# A minibinder against bacterial thioredoxin

The binder covered a patch of thioredoxin made of an exposed tryptophan, neighbouring loops and a short acidic helix. Thioredoxin is a small redox protein, and the binder was a helical design of 90 residues. All structures and changes in binding described here came from computation, not from experiment.

Target sequence: MAAMTITKKNIHKVLNSGKPVLIDFWAPWCGPCRMAAPIVDEVAKETAKKVRVGKVDIDSEPELAEQFGIMSIPTLVLLKDKKVAARSVGLRSKKAILEMIGT

Starting binder: VFNIDLDKVFDNEEILKNEDKLVEISNQIMEDVLEYLFEKKGKKSEEIRQLKRLYRFLKRIRKKAKDKSFRKSIKNRARYILRLIRKLKQ

Predicted complex (target, then binder):
């Protein structure tokens, strides 16, 4: 399952799914973010049984970006039990993202 | 990286009337914002000054922009830059 779009309207359901959540914070104007997108989708498909993978467009979701303290993009945030467990700033390889998740 | 002289943009009425050019310029401004944050080479006061300059250019673009959705995105981008400035002052 590819990364799902997360907005302020659905994030509460996503975080209550009982799985860890990996969130890709991005924006359309961000070149490296566009390069990261297919990599994040591959991770989402490979880890679907273990992790919920989603994405937040900070251009349309400024409140979510503020809530998670997002300064630079792309930024990946891993949440476990609704708490930030890890952050990764910048473009990352698929291997690095899988290591961050713990698989 | 797209290198546009922002002062020259606002001296050129043909550019200011071209909504696609305004979109392109606003996108370049945001890429410049990311480069300032990522490089961590300057002093905080210089970074804040450059971010304030880019913020002001976004506000000027918004005054010329006509599309409602584009005007909204510029507002959100300006909000993001102000948050970056506030964080750097801490």
């Amino acid at each position: 399952m590819a990364a799902m779009t997360i907005t302020k309207k659905n994030i509460h359901k996503v975080l209550n799914s009982g799985k860890p959540v990996l969130i890709d914070f991005w924006a359309p104007w961000c070149g490296p973010c566009r390069m990261a997108a297919p990599i994040v989708d591959e991770v989402a498909k490979e880890t679907a049984k273990k992790v919920r993978v989603g994405k937040v467009d900070i251009d349309s979701e400024p409140e979510l970006a503020e809530q998670f303290g997002i300064m630079s993009i792309p930024t990946l945030v891993l949440l476990k039990d609704k708490k930030v467990a890890a952050r990764s700033v910048g473009l990352r390889s698929k291997k690095a993202i899988l290591e961050m998740i713990g698989t | 990286v797209f290198n546009i002289d922002l002062d020259k943009v606002f001296d050129n009425e043909e550019i200011l009337k071209n909504e696609d050019k305004l979109v392109e310029i606003s996108n370049q401004i945001m890429e410049d914002v990311l480069e300032y944050l990522f490089e961590k080479k300057g002093k905080k006061s210089e970074e804040i000054r450059q971010l304030k300059r880019l913020y002001r250019f976004l506000k000027r673009i918004r005054k010329k922009a006509k599309d409602k959705s584009f005007r909204k995105s510029i507002k959100n981008r300006a909000r993001y830059i102000l948050r970056l400035i506030r964080k750097l002052k801490q």

At the start, the binder's third helix laid Asn27 and Met30 against target Trp29, and Leu34 against target Cys30. Its fifth helix ran across the rest of the patch, with Asn76, Arg77 and Arg79 on the acidic side and Tyr80, Arg83, Leu84 and Lys87 around target Ile70 and Met71.

Each round mutated the best design so far, called the reference, and was compared with it. Mutated residues always belong to the binder.

## Round 1

Swapping in Leu34 to Thr and Arg77 to Asn gave a far weaker predicted binder, with no reliable placement on the target. Leu34 had rested on target Cys30, while Arg77 had lain against target Trp29 and formed a salt bridge with Asp59. Asparagine is shorter and uncharged, so losing that bridge may have mattered, but the two effects could not be separated. Both mutations were dropped.

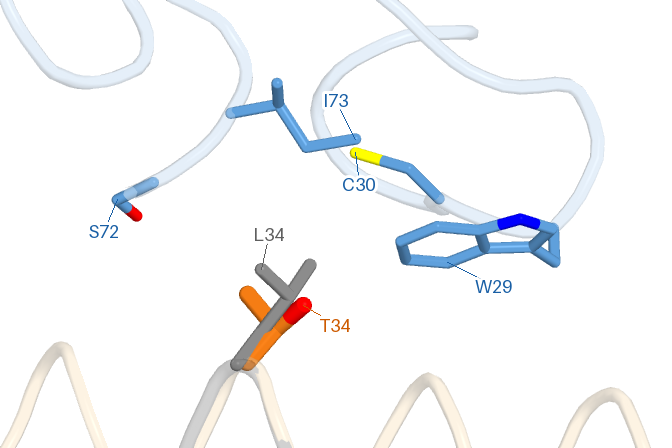
Leu34 to Thr, laid onto the earlier design's pose near target Trp29, Cys30, Ser72 and Ile73, with the old side chain gray, the new one orange and target residues blue. Only one of the repeated predictions is pictured each time, with dashes for its possible hydrogen bonds; some don't hold up in repeat predictions, and the text doesn't count them.

## Round 2

This round logged Leu37 to Phe and Tyr80 to Phe. Predicted affinity improved, and the pair became the reference. Position 37, in the third helix, made no stable contact either way. Phe80 kept the tyrosine's packing on target Ile58 and Met71, but gave up its Trp29 contact and its hydrogen bond to the Met71 backbone. Leu34 also left target Cys30. These losses do not explain the gain, and neither mutation could be credited alone.

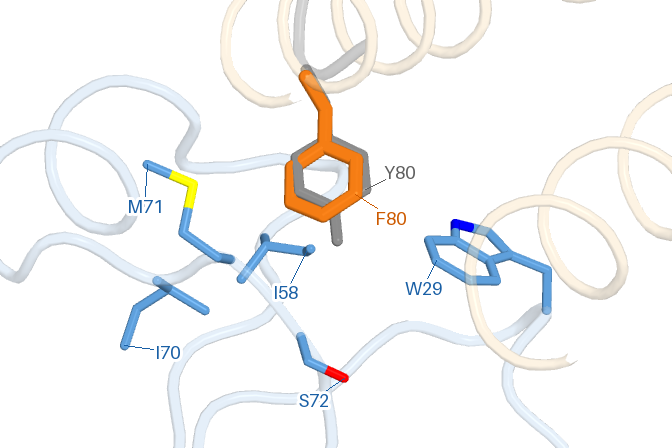
Tyr80 to Phe, with target Trp29, Ile58, Ile70, Met71 and Ser72.

## Round 3

The binder carrying Phe38 to Gln was predicted to outperform the reference, and replaced it. The phenylalanine, in the third helix, had made no lasting contact, whereas the glutamine hydrogen-bonded to target Ser72. An amide suits a serine hydroxyl in a way that a phenyl ring cannot, which plausibly accounts for the gain.

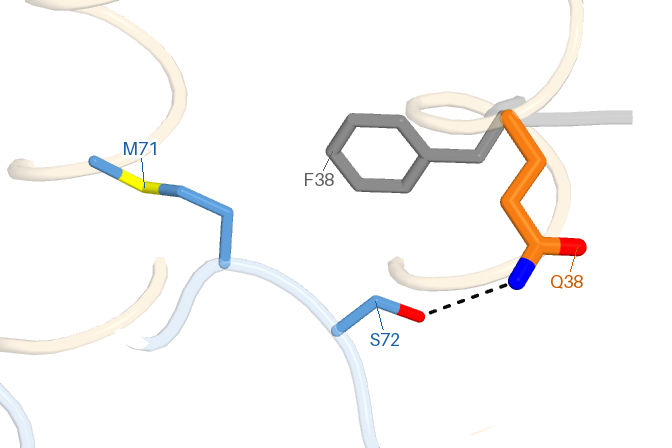
Phe38 to Gln, with target Met71 and Ser72.

## Round 4

With Arg79 to Tyr and Leu84 to Phe swapped in, the binder ended up far weaker in the prediction, and the reference stood. Arg79 had packed on target Pro62 and Glu63 and formed salt bridges with Glu63 and Glu66. The neutral tyrosine held none of these contacts. Phe84 still touched target Met71, but Phe80 no longer did. Lost charge pairing and crowding around the methionine may both have contributed.

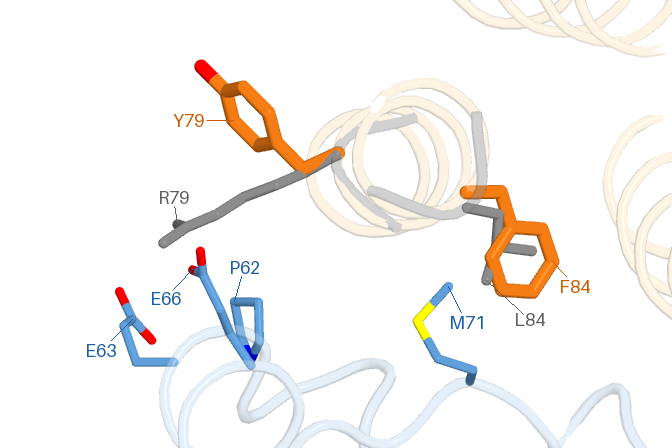
Arg79 to Tyr and Leu84 to Phe, with target Pro62, Glu63, Glu66 and Met71.

## Round 5

Met30 to Val and Ser73 to Met were logged next. Predicted affinity worsened sharply, no dependable complex emerged, and both were discarded. Met30 had packed on target Trp29, which a short, branched valine may struggle to reach. Ser73, in the fifth helix, had only grazed target Asp59, so a bulky nonpolar replacement there could also have been responsible.

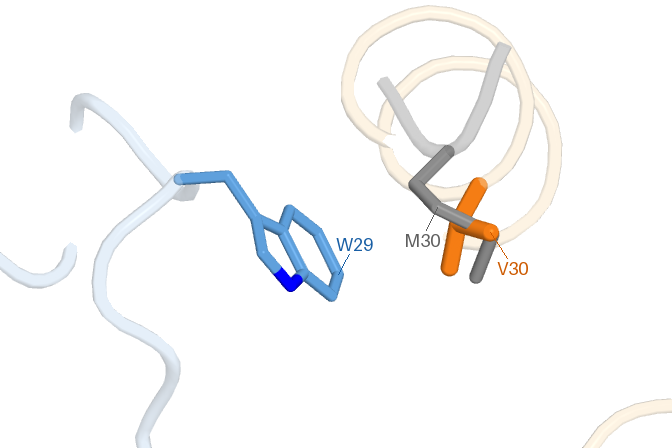
Met30 to Val, with target Trp29.

## Round 6

A variant carrying Arg79 to Glu and Leu84 to Lys underperformed the reference in predicted binding and was set aside. Glu79 merely brushed target Pro62, and the salt bridges were gone, as expected for an acid facing target Glu63 and Glu66. Lys84 traded the leucine's packing on target Met71 for a hydrogen bond to its backbone. Together with round 4, this suggested a need for positive charge at 79, though position 84 changed both times.

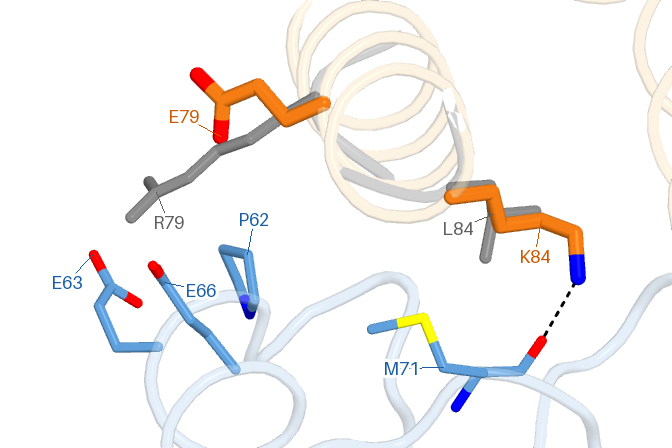
Arg79 to Glu and Leu84 to Lys, with target Pro62, Glu63, Glu66 and Met71.

## Round 7

Swapping in Ser73 to Asn and Phe80 to Tyr left predicted binding about level with the reference, which was kept. Asn73 skimmed target Asp59 just as the serine had. Tyr80 regained its Trp29 contact and its hydrogen bond to the target Met71 backbone, while Gln38 lost its bond to target Ser72 and Arg83 its packing on Met71. These changes may have cancelled out. Either aromatic ring seemed acceptable at 80.

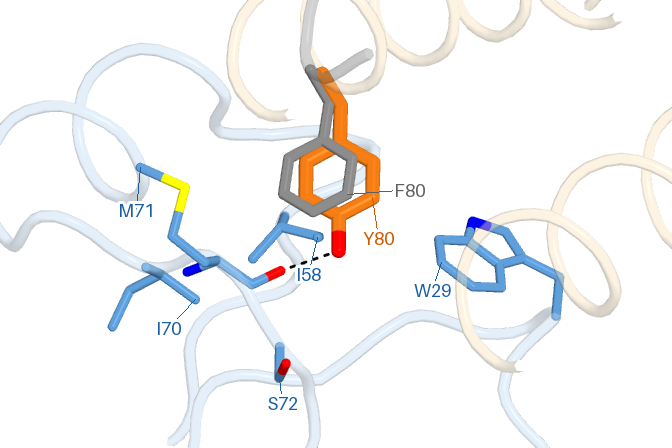
Phe80 to Tyr, with target Trp29, Ile58, Ile70, Met71 and Ser72.

## Round 8

Phe80 to Gln was logged alone. Predicted affinity fell steeply, the binder found no convincing position on the target, and the mutation was rejected. The ring had packed on target Ile58 and Met71. A flexible polar amide offers these nonpolar side chains much less than phenylalanine or tyrosine does, so the ring probably anchored the interface.

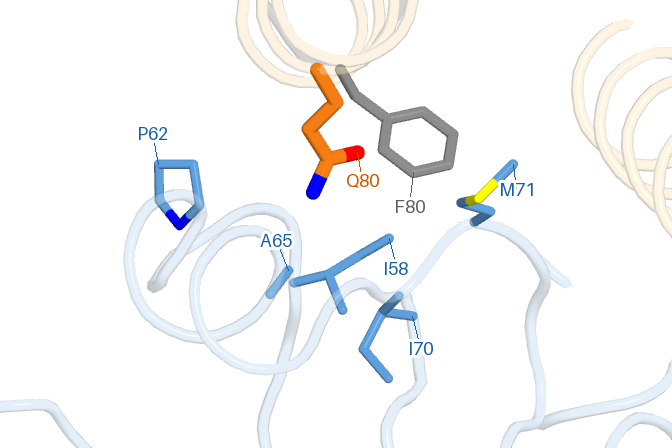
Phe80 to Gln, with target Ile58, Pro62, Ala65, Ile70 and Met71.

## Round 9

Carrying Leu34 to Gln and Lys64 to Phe, the binder was predicted to outperform the reference, and both mutations went forward. By now Leu34 had been packing on target Trp29 and Ile73. Gln34 kept Trp29, packed on Ser72 and hydrogen-bonded to the Ile73 backbone, although Gln38 lost its own bond to Ser72. Position 64, in the fourth helix, had no stable target contact before or after. Glutamine's ability to both pack and reach a loop backbone makes it the likelier cause, but it was not tested alone.

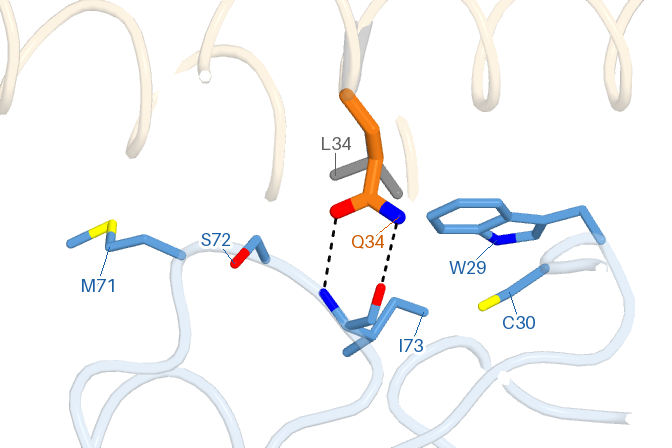
Leu34 to Gln, with target Trp29, Cys30, Met71, Ser72 and Ile73.

## Round 10

With Leu51 to Phe swapped in, the binder was expected to bind much like the reference, so the leucine stayed. Neither side chain at this fourth-helix position engaged the target. Elsewhere, Glu31 gained packing on target Trp29, Gln34 on Ile73 and Gln38 on Ser72. Extra contacts in a model did not necessarily bring better predicted binding.

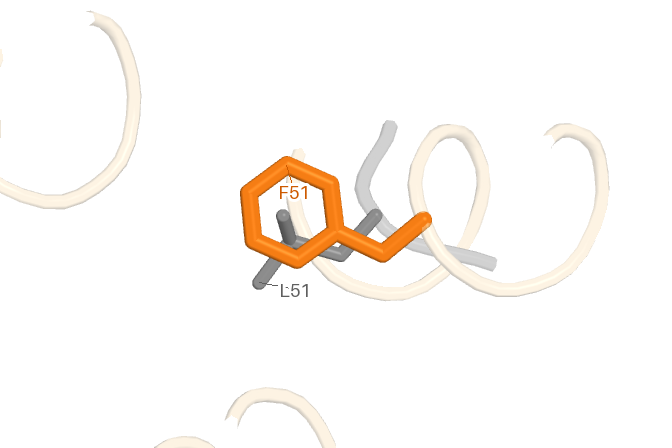
Leu51 to Phe, with no target residue near enough to draw.

## Round 11

Phe80 to Gln was logged again, this time on the newer reference. Predicted affinity worsened greatly, and no trustworthy complex formed. The mutations from round 9 evidently could not make up for removing the ring from target Ile58 and Met71, so Phe80 remained.

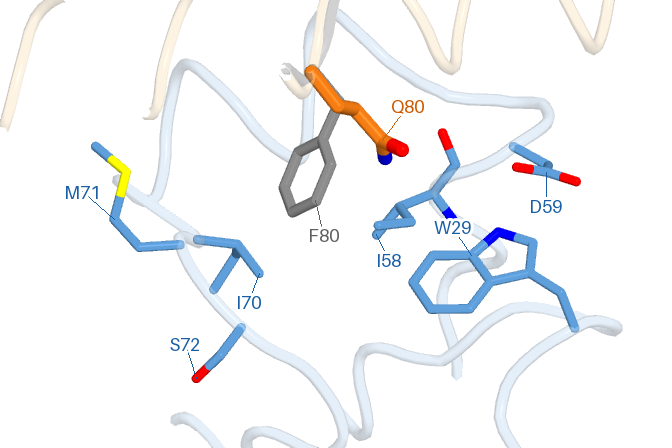
Phe80 to Gln, laid onto the earlier design's pose, with target Trp29, Ile58, Asp59, Ile70, Met71 and Ser72.

## Round 12

The design carrying Met30 to Tyr and Phe80 to Tyr fell far short of the reference in predicted binding, could not be placed reliably, and was dropped. Tyrosine at 80 had sat against target Ile58 and Met71 both at the start and in round 7, so suspicion fell on position 30. A rigid ring there may not fit against target Trp29 as the flexible methionine did.

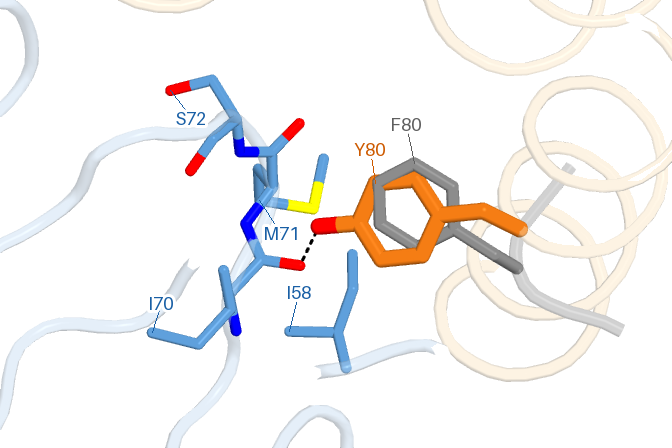
Phe80 to Tyr, with target Ile58, Ile70, Met71 and Ser72.

## Round 13

Swapping in Tyr36 to Gln and Glu39 to Lys produced a binder predicted to be about as strong as the reference, and neither was retained. Position 36 lay in the third helix and position 39 in the following loop, both without lasting target contacts before or after. Gln38 picked up packing on target Ser72, to no evident benefit.

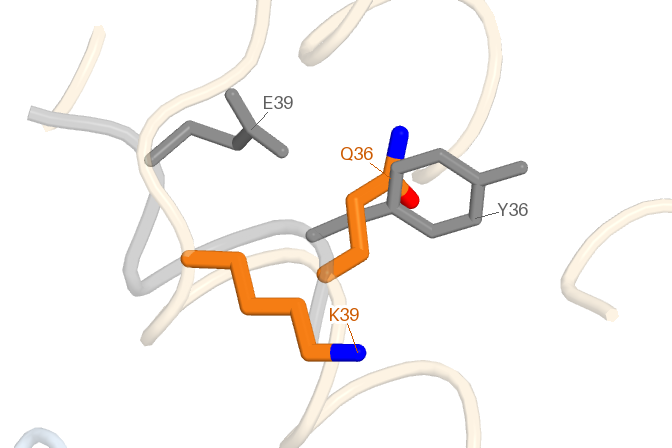
Glu39 to Lys and Tyr36 to Gln, with no target residue near enough to draw.

## Round 14

This round logged Leu51 to Phe and Tyr55 to Arg. Predicted affinity worsened severely, the bound position became uncertain, and the reference stood. Neither fourth-helix residue had been in stable contact with the target, so the interface offers no explanation. Since Phe51 alone was neutral in round 10, Arg55 or the combination was implicated, perhaps by disturbing the binder's own fold.

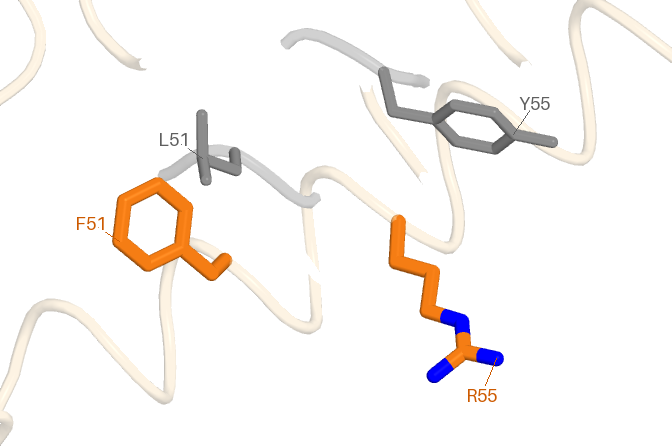
Leu51 to Phe and Tyr55 to Arg, with no target residue near enough to draw.

## Round 15

A binder carrying Met30 to Ile and Asn76 to Arg was predicted to underperform the reference by a wide margin. It had no credible bound arrangement and was discarded. Asn76 had hydrogen-bonded to the target Asp59 backbone and packed on Pro62, a close fit that a long arginine might spoil despite the acids nearby. Branched Ile30 might equally have failed to reproduce the methionine's packing on target Trp29.

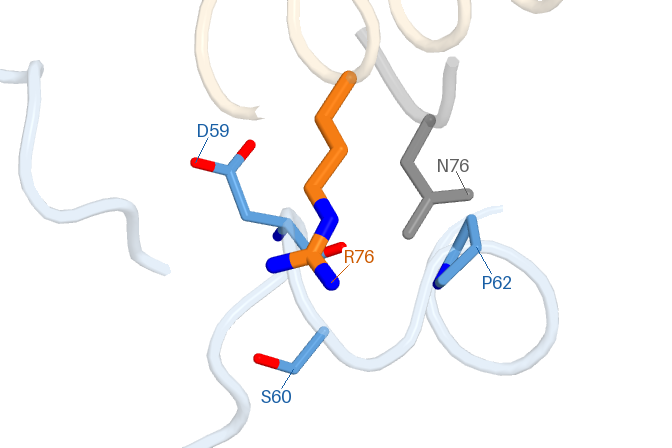
Asn76 to Arg, with target Asp59, Ser60 and Pro62.

## Round 16

With Lys8 to Glu and Gly42 to Ile swapped in, predicted binding stayed roughly where it was, as did the reference. Position 8 sat in the first helix and position 42 in a loop. Both were away from the interface, which probably explains why a charge reversal and added bulk were tolerated.

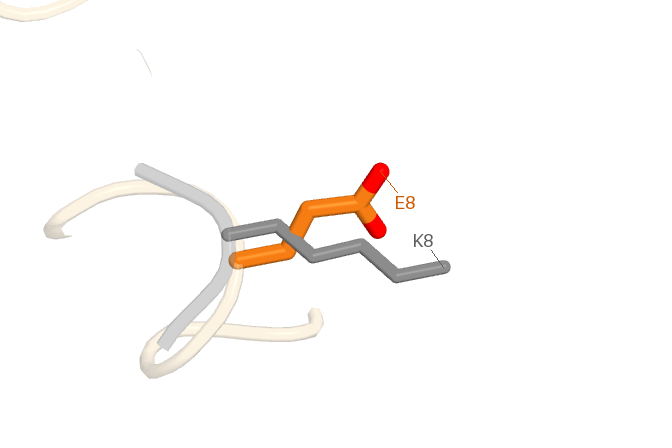
Lys8 to Glu, with no target residue near enough to draw.

## Round 17

Phe70 to Leu was logged alone. Predicted affinity worsened, and the phenylalanine was kept. Neither residue made a stable target contact, so the cause was not visible at the interface. Position 70 lay early in the fifth helix, where the larger ring may have helped support the binding face.

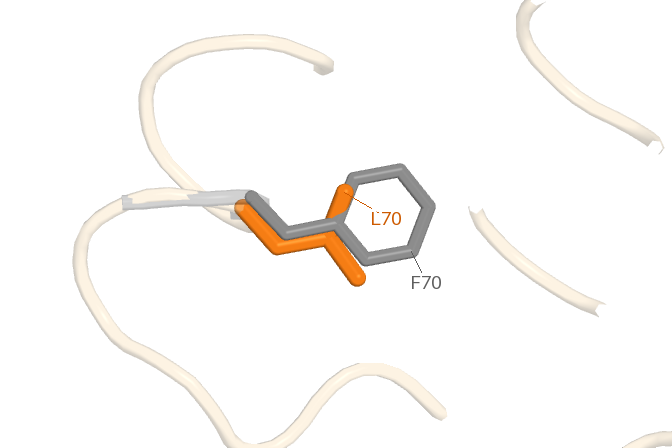
Phe70 to Leu, with no target residue near enough to draw.

## What the target wants from a binder

The best design came from round 9 and carried Leu34 to Gln, Leu37 to Phe, Phe38 to Gln, Lys64 to Phe and Tyr80 to Phe. It was predicted to bind far better than the starting design, with a confidently modelled interface in which Phe37 now packed on target Met71.

Final binder: VFNIDLDKVFDNEEILKNEDKLVEISNQIMEDVQEYFQEKKGKKSEEIRQLKRLYRFLKRIRKFAKDKSFRKSIKNRARFILRLIRKLKQ

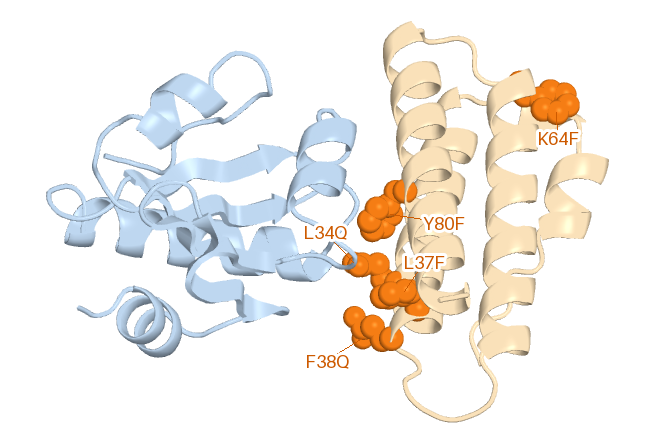
The whole final complex, with the target pale blue, the binder pale orange and side chains that differ from the start as orange spheres.

The predictions favored an aromatic ring at binder position 80 against target Ile58 and Met71, with Phe37, Leu84 and Lys87 also covering the methionine. Along the target's Ser72 and Ile73 loop, they favored glutamine at binder positions 34 and 38, although the hydrogen bond from Gln38 did not persist. Target Trp29 was best served by binder Met30, alongside Asn27, Gln34 and Arg77.

On the acidic side, the favored design paired binder Arg77 with target Asp59, and Arg79 with Glu63 and Glu66. Binder Asn76 and Arg83 hydrogen-bonded to the backbones of target Asp59 and Ile70, respectively.

The clearest thing to avoid was replacing the ring at 80 with a polar side chain such as glutamine. The predictions also disfavored replacing Met30, Asn76, Arg77, Arg79 or Leu84, though each was changed only alongside another mutation. Away from the interface, they favored keeping Phe70 and probably Tyr55.